Scientist: The target is a HEAT repeat domain-containing protein from Nitrosospira multiformis, possibly just one domain of it. Its sequence is: MTSQRKSEGSLNGKGESSQWLIKAADLYRANMVWKLFGTGASGQRLIEGLSSPNENVRTLAGMFLVQSGRKAIPLLEHELENRRNMPLVLTMLGDIGAAESEGKLRRHLDDSDPEAAKAANEALRALLFKQKMDSSANMESQRPPKE

The starting design is a 75-residue minibinder: MIFFKEKLSKEEKELLFKIYRKEKENFKDAIENPDKYSDEEIEEEALNFLGAREFVLALKGFFPNTTEEEIDKIL

Here is the predicted structure of the unmutated complex.
């Protein structure tokens, strides 16, 4: 749980073009903890990446959270409750595609923020399409063979 | 990878390998000196090292003037 990193030696790259690599490395380390143990601290480090000024860092954090699937949903719902990164978070819930997010997405279809409302609409369509594809694959594999 | 459109610069490569070496050394120190670290600290250093290693692996093919065999030797 507690992580007091050794602070010997600086990892501060000095070029501005290199700062995103430091954050990306931080995200890769946090994602290892998140995948294996799911600690609140590691999940929160990924969530913080969604607010990075660097697009690569934001994209990477989003990828890691979406890849972790349903376990990211409580963290993403917390961001919605606090109205942080609303369009991005709603998009990510759609990308995860878990049925339990449908109600939350529907509640944001008429969000006062038009970008959040648009994201919720697109995310709901993505979630429903994914559920349709999953159901079709199951029905095909369950078809009995003909004589 | 979606966030990498071109090869890293020489400076970016050097920084990434500096980060990787630091995490590798931190983990090596933890496993070679277990009496200095709690079990939780050793586990965290292992995960930090594996995360840094995963990042380098994700960038295979994007390092300037570096073959994949040379990357494999560093890892």

What is the site like?

Colleague: It is mostly helical. The target offers nonpolar and aromatic side chains such as W20, L21, Y28 and M32, with positively charged R29 and K35 alongside. The binder meets them with two helices and its N-terminal loop. The complexes are models, so every outcome is computed rather than measured.

Scientist: Each trial mutates the template, the best design so far. In the binder's second helix, E54 lies against target Y28 and forms a salt bridge with K35. What does E54->R do?

Colleague: It is predicted to weaken binding, and no reliable pose emerges. Placing a positive charge beside K35 probably turns attraction into repulsion.

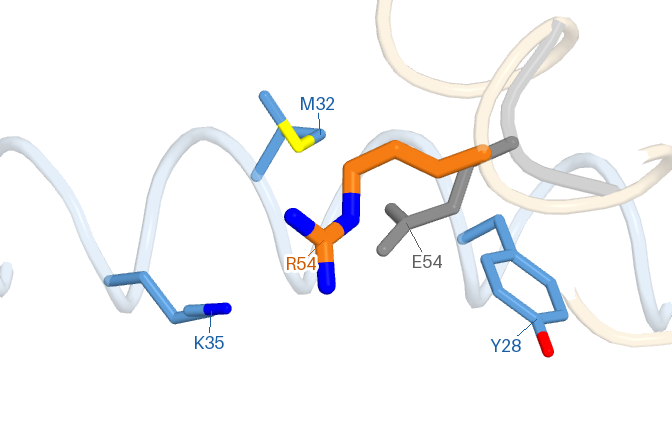
E54->R beside target Y28, M32 and K35, with the old side chain gray, the new one orange and target residues blue. Only one of the repeated predictions is pictured each time, with dashes for its possible hydrogen bonds; a bond that most other predictions lack is treated as absent in the text.

Scientist: In the first helix, binder E12 hydrogen-bonds to target W20 and touches L21. How about E12->M?

Colleague: Predicted affinity falls, and the binder's placement becomes uncertain. Methionine has similar reach, but presumably cannot replace the carboxylate as a hydrogen-bond acceptor.

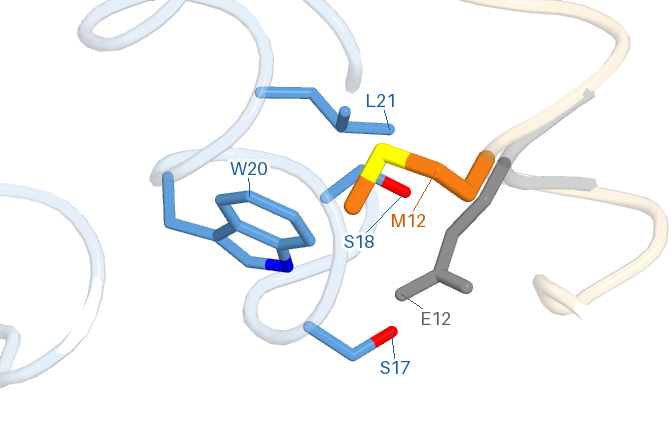
E12->M, overlaid on the template's pose, near target S18, W20 and L21.

Scientist: Suppose E12->S comes with A58->V, where the binder's second helix grazes target Y28.

Colleague: The pair is predicted to weaken binding and gives no dependable complex. Serine may be too short to reach W20, or valine may crowd Y28. This trial cannot separate the two.

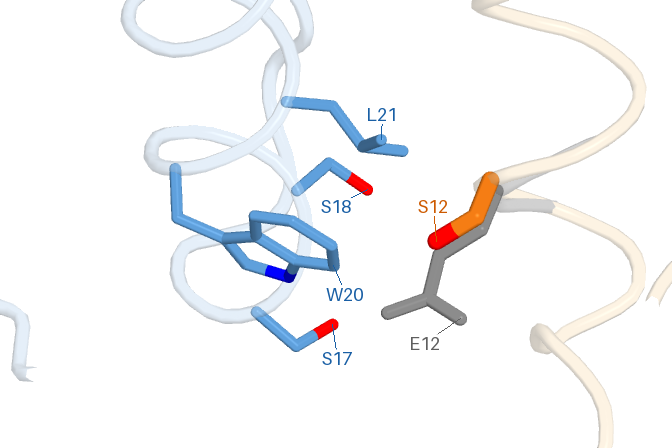
E12->S, overlaid on the template's pose, near target S18, W20 and L21.

Scientist: E12->D keeps the charge. It comes with I19->V, at a first-helix residue resting on target I22 and A25. What happens?

Colleague: Predicted affinity falls, with the pose unresolved. Each side chain loses a carbon, so either might fall short of its partners.

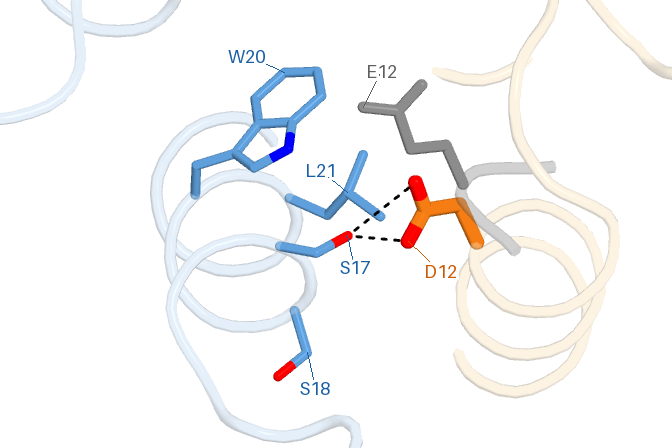
E12->D with target S18, W20 and L21.

Scientist: What about I19->L together with L47->F? Binder L47, in the second helix, nestles against target M32, V33 and F37.

Colleague: Together they are predicted to weaken binding, leaving no trustworthy pose. One changes branching and the other adds bulk, and either could disturb the fit.

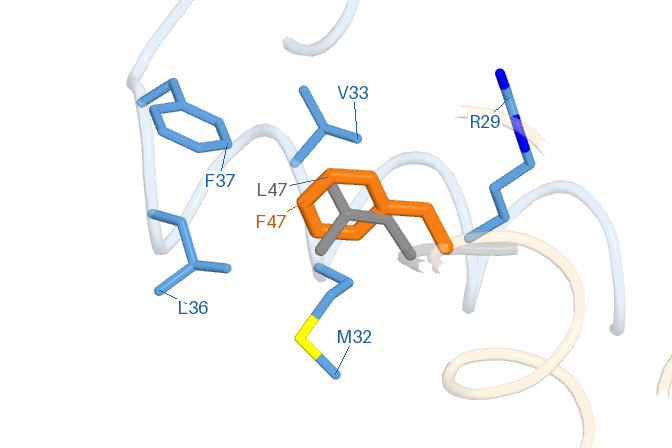
L47->F among target M32, V33, L36 and F37.

Scientist: And L47->F alone, against that same nonpolar patch?

Colleague: Predicted affinity falls and the pose is again uncertain, so this mutation is harmful without I19->L. Both residues are hydrophobic, which suggests that the larger, rigid ring has the wrong shape for the space.

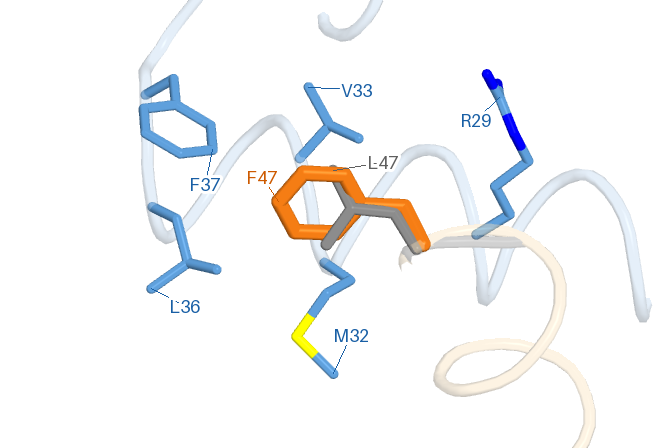
L47->F on its own, near target M32, V33, L36 and F37.

Scientist: Back at binder E54, next to target Y28 and K35, what does E54->S give?

Colleague: It is predicted to weaken binding, with no settled pose. Serine is neutral, so repulsion cannot explain both substitutions here. What they share is the loss of glutamate's pairing with K35 and perhaps its fit against Y28.

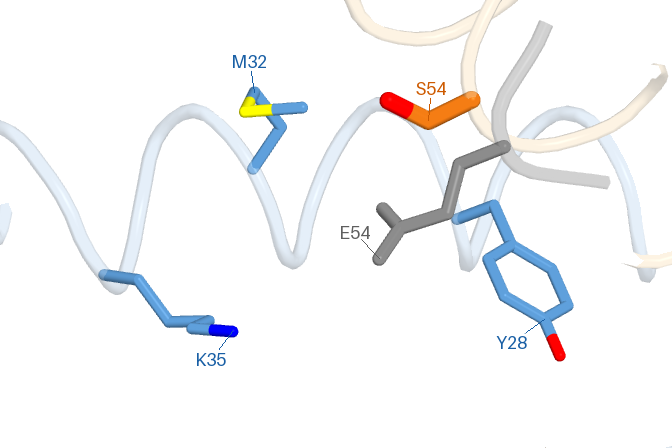
E54->S with target Y28, M32 and K35.

Scientist: How does E12->K fare at the binder's contact with target W20 and L21?

Colleague: Predicted affinity falls, and the binder finds no clear placement. Lysine is long enough, but its charged amine cannot accept a hydrogen bond from tryptophan, which may be what counts.

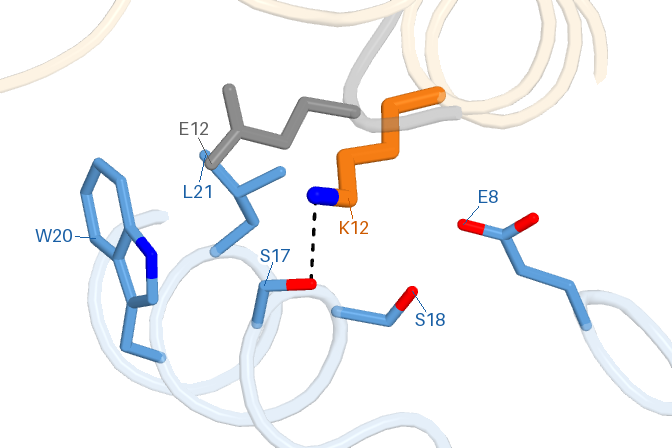
E12->K near target E8, S18, W20 and L21.

Scientist: Now take Y37->F and G51->P. Binder Y37 sits in a loop with no consistent target contact, while G51, in the second helix, only brushes target Y28, R29 and M32.

Colleague: This pair is predicted to strengthen binding and becomes the template. The binder's new F37 still makes no lasting contact, but P51 packs against all three target residues. The pose shifts: binder F4 meets N56, E12 packs against W20, and I19 leaves I22 and A25 for L11, while F3 loses W20. Proline's ring plausibly fills space that glycine leaves empty, though this trial cannot assign the credit.

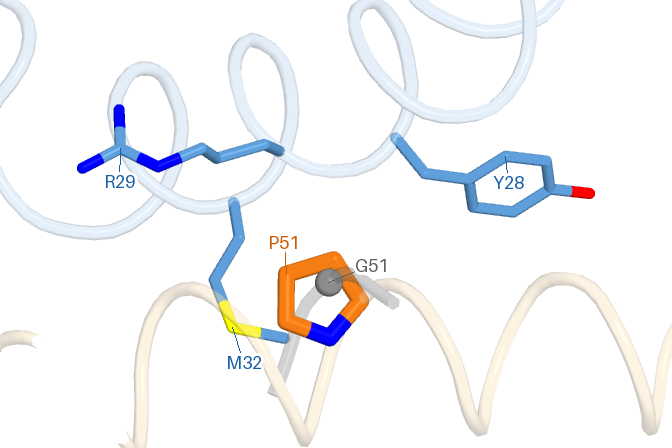
G51->P with target Y28, R29 and M32.

Scientist: Binder F55, also in the second helix, lies on target L21, A24, A25 and Y28. What comes of F55->M?

Colleague: Predicted affinity rises sharply, and this design takes over as the template. Methionine touches the same four residues, but the pose moves again. Binder L15 picks up I22, while I19 loses L11, and E23 and E45 lose salt bridges to target R5. The contacts alone don't explain the gain, but a flexible chain may settle into this hollow better than a flat ring.

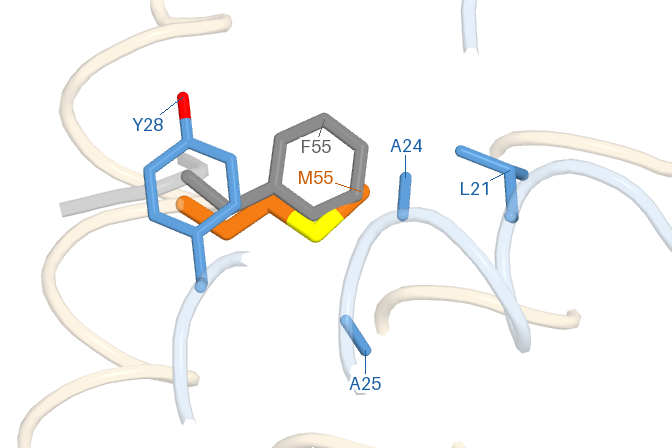
F55->M with target L21, A24, A25 and Y28.

Scientist: What if P51->G restores glycine where the binder's proline meets target Y28, R29 and M32?

Colleague: That is predicted to weaken binding greatly. Glycine hardly reaches those residues, and a new contact between binder E43 and target F37 doesn't compensate. This isolates proline's value in the current template, probably through packing and perhaps a stiffer backbone.

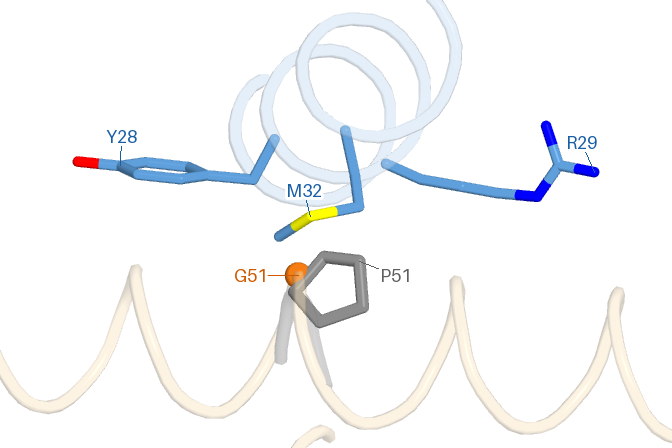
P51->G with target Y28, R29 and M32.

Scientist: In the binder's N-terminal loop, F4 now rests against target W20 and N56. What about F4->L?

Colleague: Predicted affinity falls steeply, and no credible pose remains. Leucine is still nonpolar, so the broad aromatic face against W20 is probably what is missed.

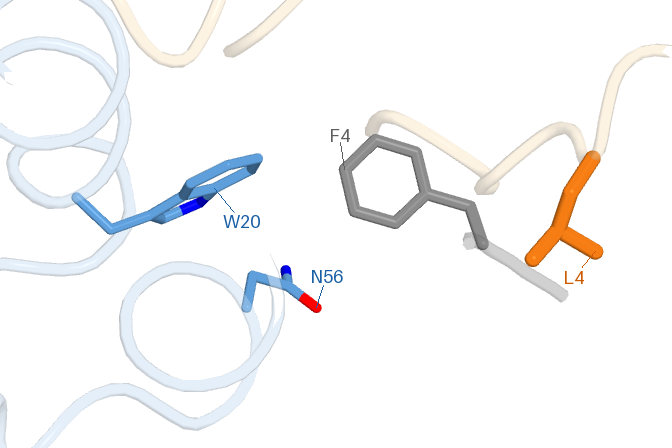
F4->L, overlaid on the template's pose, beside target W20 and N56.

Scientist: Binder E43, in the second helix, only skims target F37. How does E43->I do when paired with P51->G?

Colleague: The combination is predicted to weaken binding greatly. I43 makes no regular contact, and G51 scarcely meets Y28, R29 and M32. Target R29 trades its salt bridge from binder E44 to E23, and its hydrogen bond with N48 becomes simple packing. Binder I19 also regains A25. Removing proline is costly by itself, so we can say only that isoleucine doesn't rescue it.

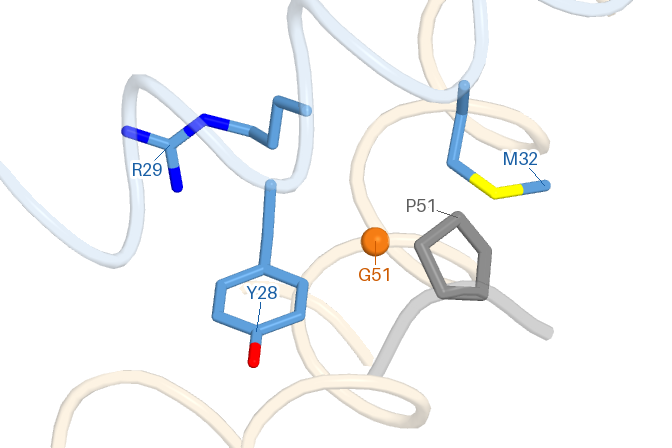
P51->G, from the paired trial, with target Y28, R29 and M32.

Scientist: And A58->S, where the binder's alanine lightly touches target Y28?

Colleague: Predicted affinity is about unchanged, and the template keeps alanine. Serine hydrogen-bonds to Y28, while binder L15 loses I22. The changes may offset each other, or the new bond may merely replace one with water.

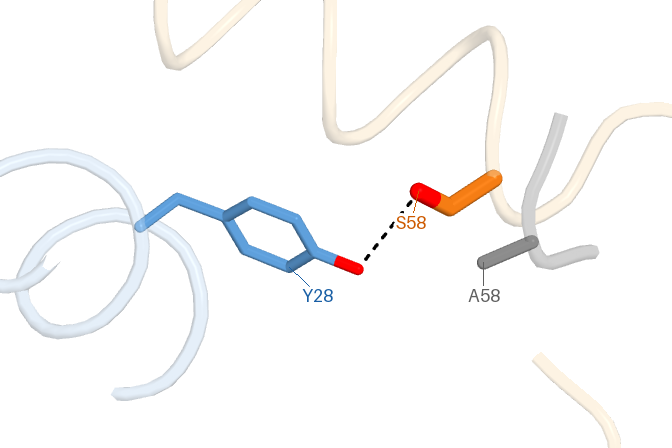
A58->S beside target Y28.

Scientist: Consider F4->L with L15->K. Binder F4 contacts target W20 and N56, and L15, in the first helix, sits against S18, L21 and I22.

Colleague: Predicted affinity falls a long way, with no reliable complex. A charge probably suits L21 and I22 poorly, but F4->L already causes a large loss alone, so lysine's share is unknown.

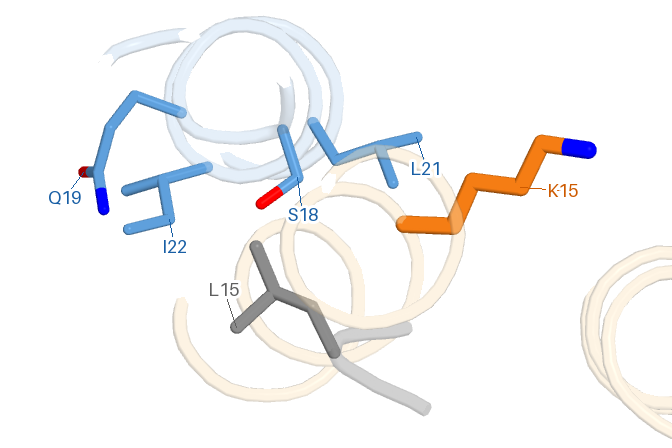
L15->K, overlaid on the template's pose, near target S18, L21 and I22.

Scientist: In this template, binder E12 lies against target S18, W20 and L21 and still hydrogen-bonds to W20. What does E12->V do?

Colleague: It is predicted to weaken binding severely, and the pose becomes uncertain. Valine is short and has no acceptor. Every replacement tried here fits the idea that this position needs both glutamate's reach and its carboxylate.

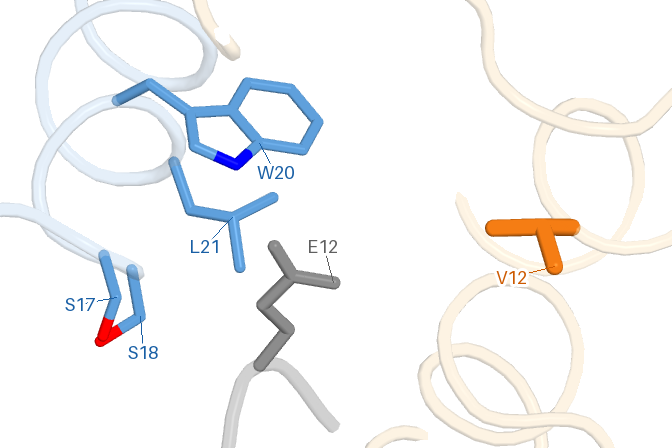
E12->V, overlaid on the template's pose, near target S18, W20 and L21.

Scientist: Which design comes out best overall?

Colleague: The one carrying Y37->F, G51->P and F55->M. Its predicted affinity is far above that of the start, and its interface is modeled with confidence. Its sequence is: MIFFKEKLSKEEKELLFKIYRKEKENFKDAIENPDKFSDEEIEEEALNFLPAREMVLALKGFFPNTTEEEIDKIL

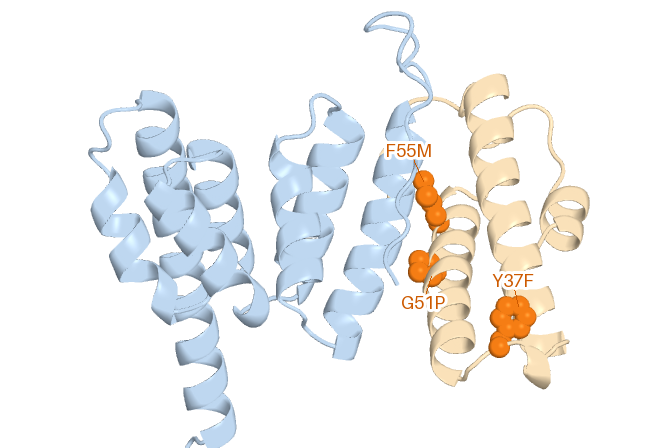
The final complex, with the target pale blue, the binder pale orange and side chains that differ from the start as orange spheres.

Scientist: So what does this target want from a binder?

Colleague: The predictions favor nonpolar side chains of the right shape along its helical face. That means binder M55 against target L21, A24, A25 and Y28, P51 against Y28, R29 and M32, and L47 against M32, V33 and F37. Binder L15 and I19 add packing at I22, though neither is tested alone, and Y37->F has no demonstrated role.

Around target W20, they favor an aromatic ring at binder position 4 and glutamate at 12. Glutamate is also preferred at 54 in the starting design, although the final model shows it packing against Y28 without the K35 salt bridge. Binder E44 and N48 provide polar partners for target R29.

They argue against phenylalanine at binder positions 47 and 55, glycine at 51, leucine at 4, and replacing glutamate at 12 or 54. An added hydrogen bond from position 58 brings no predicted gain.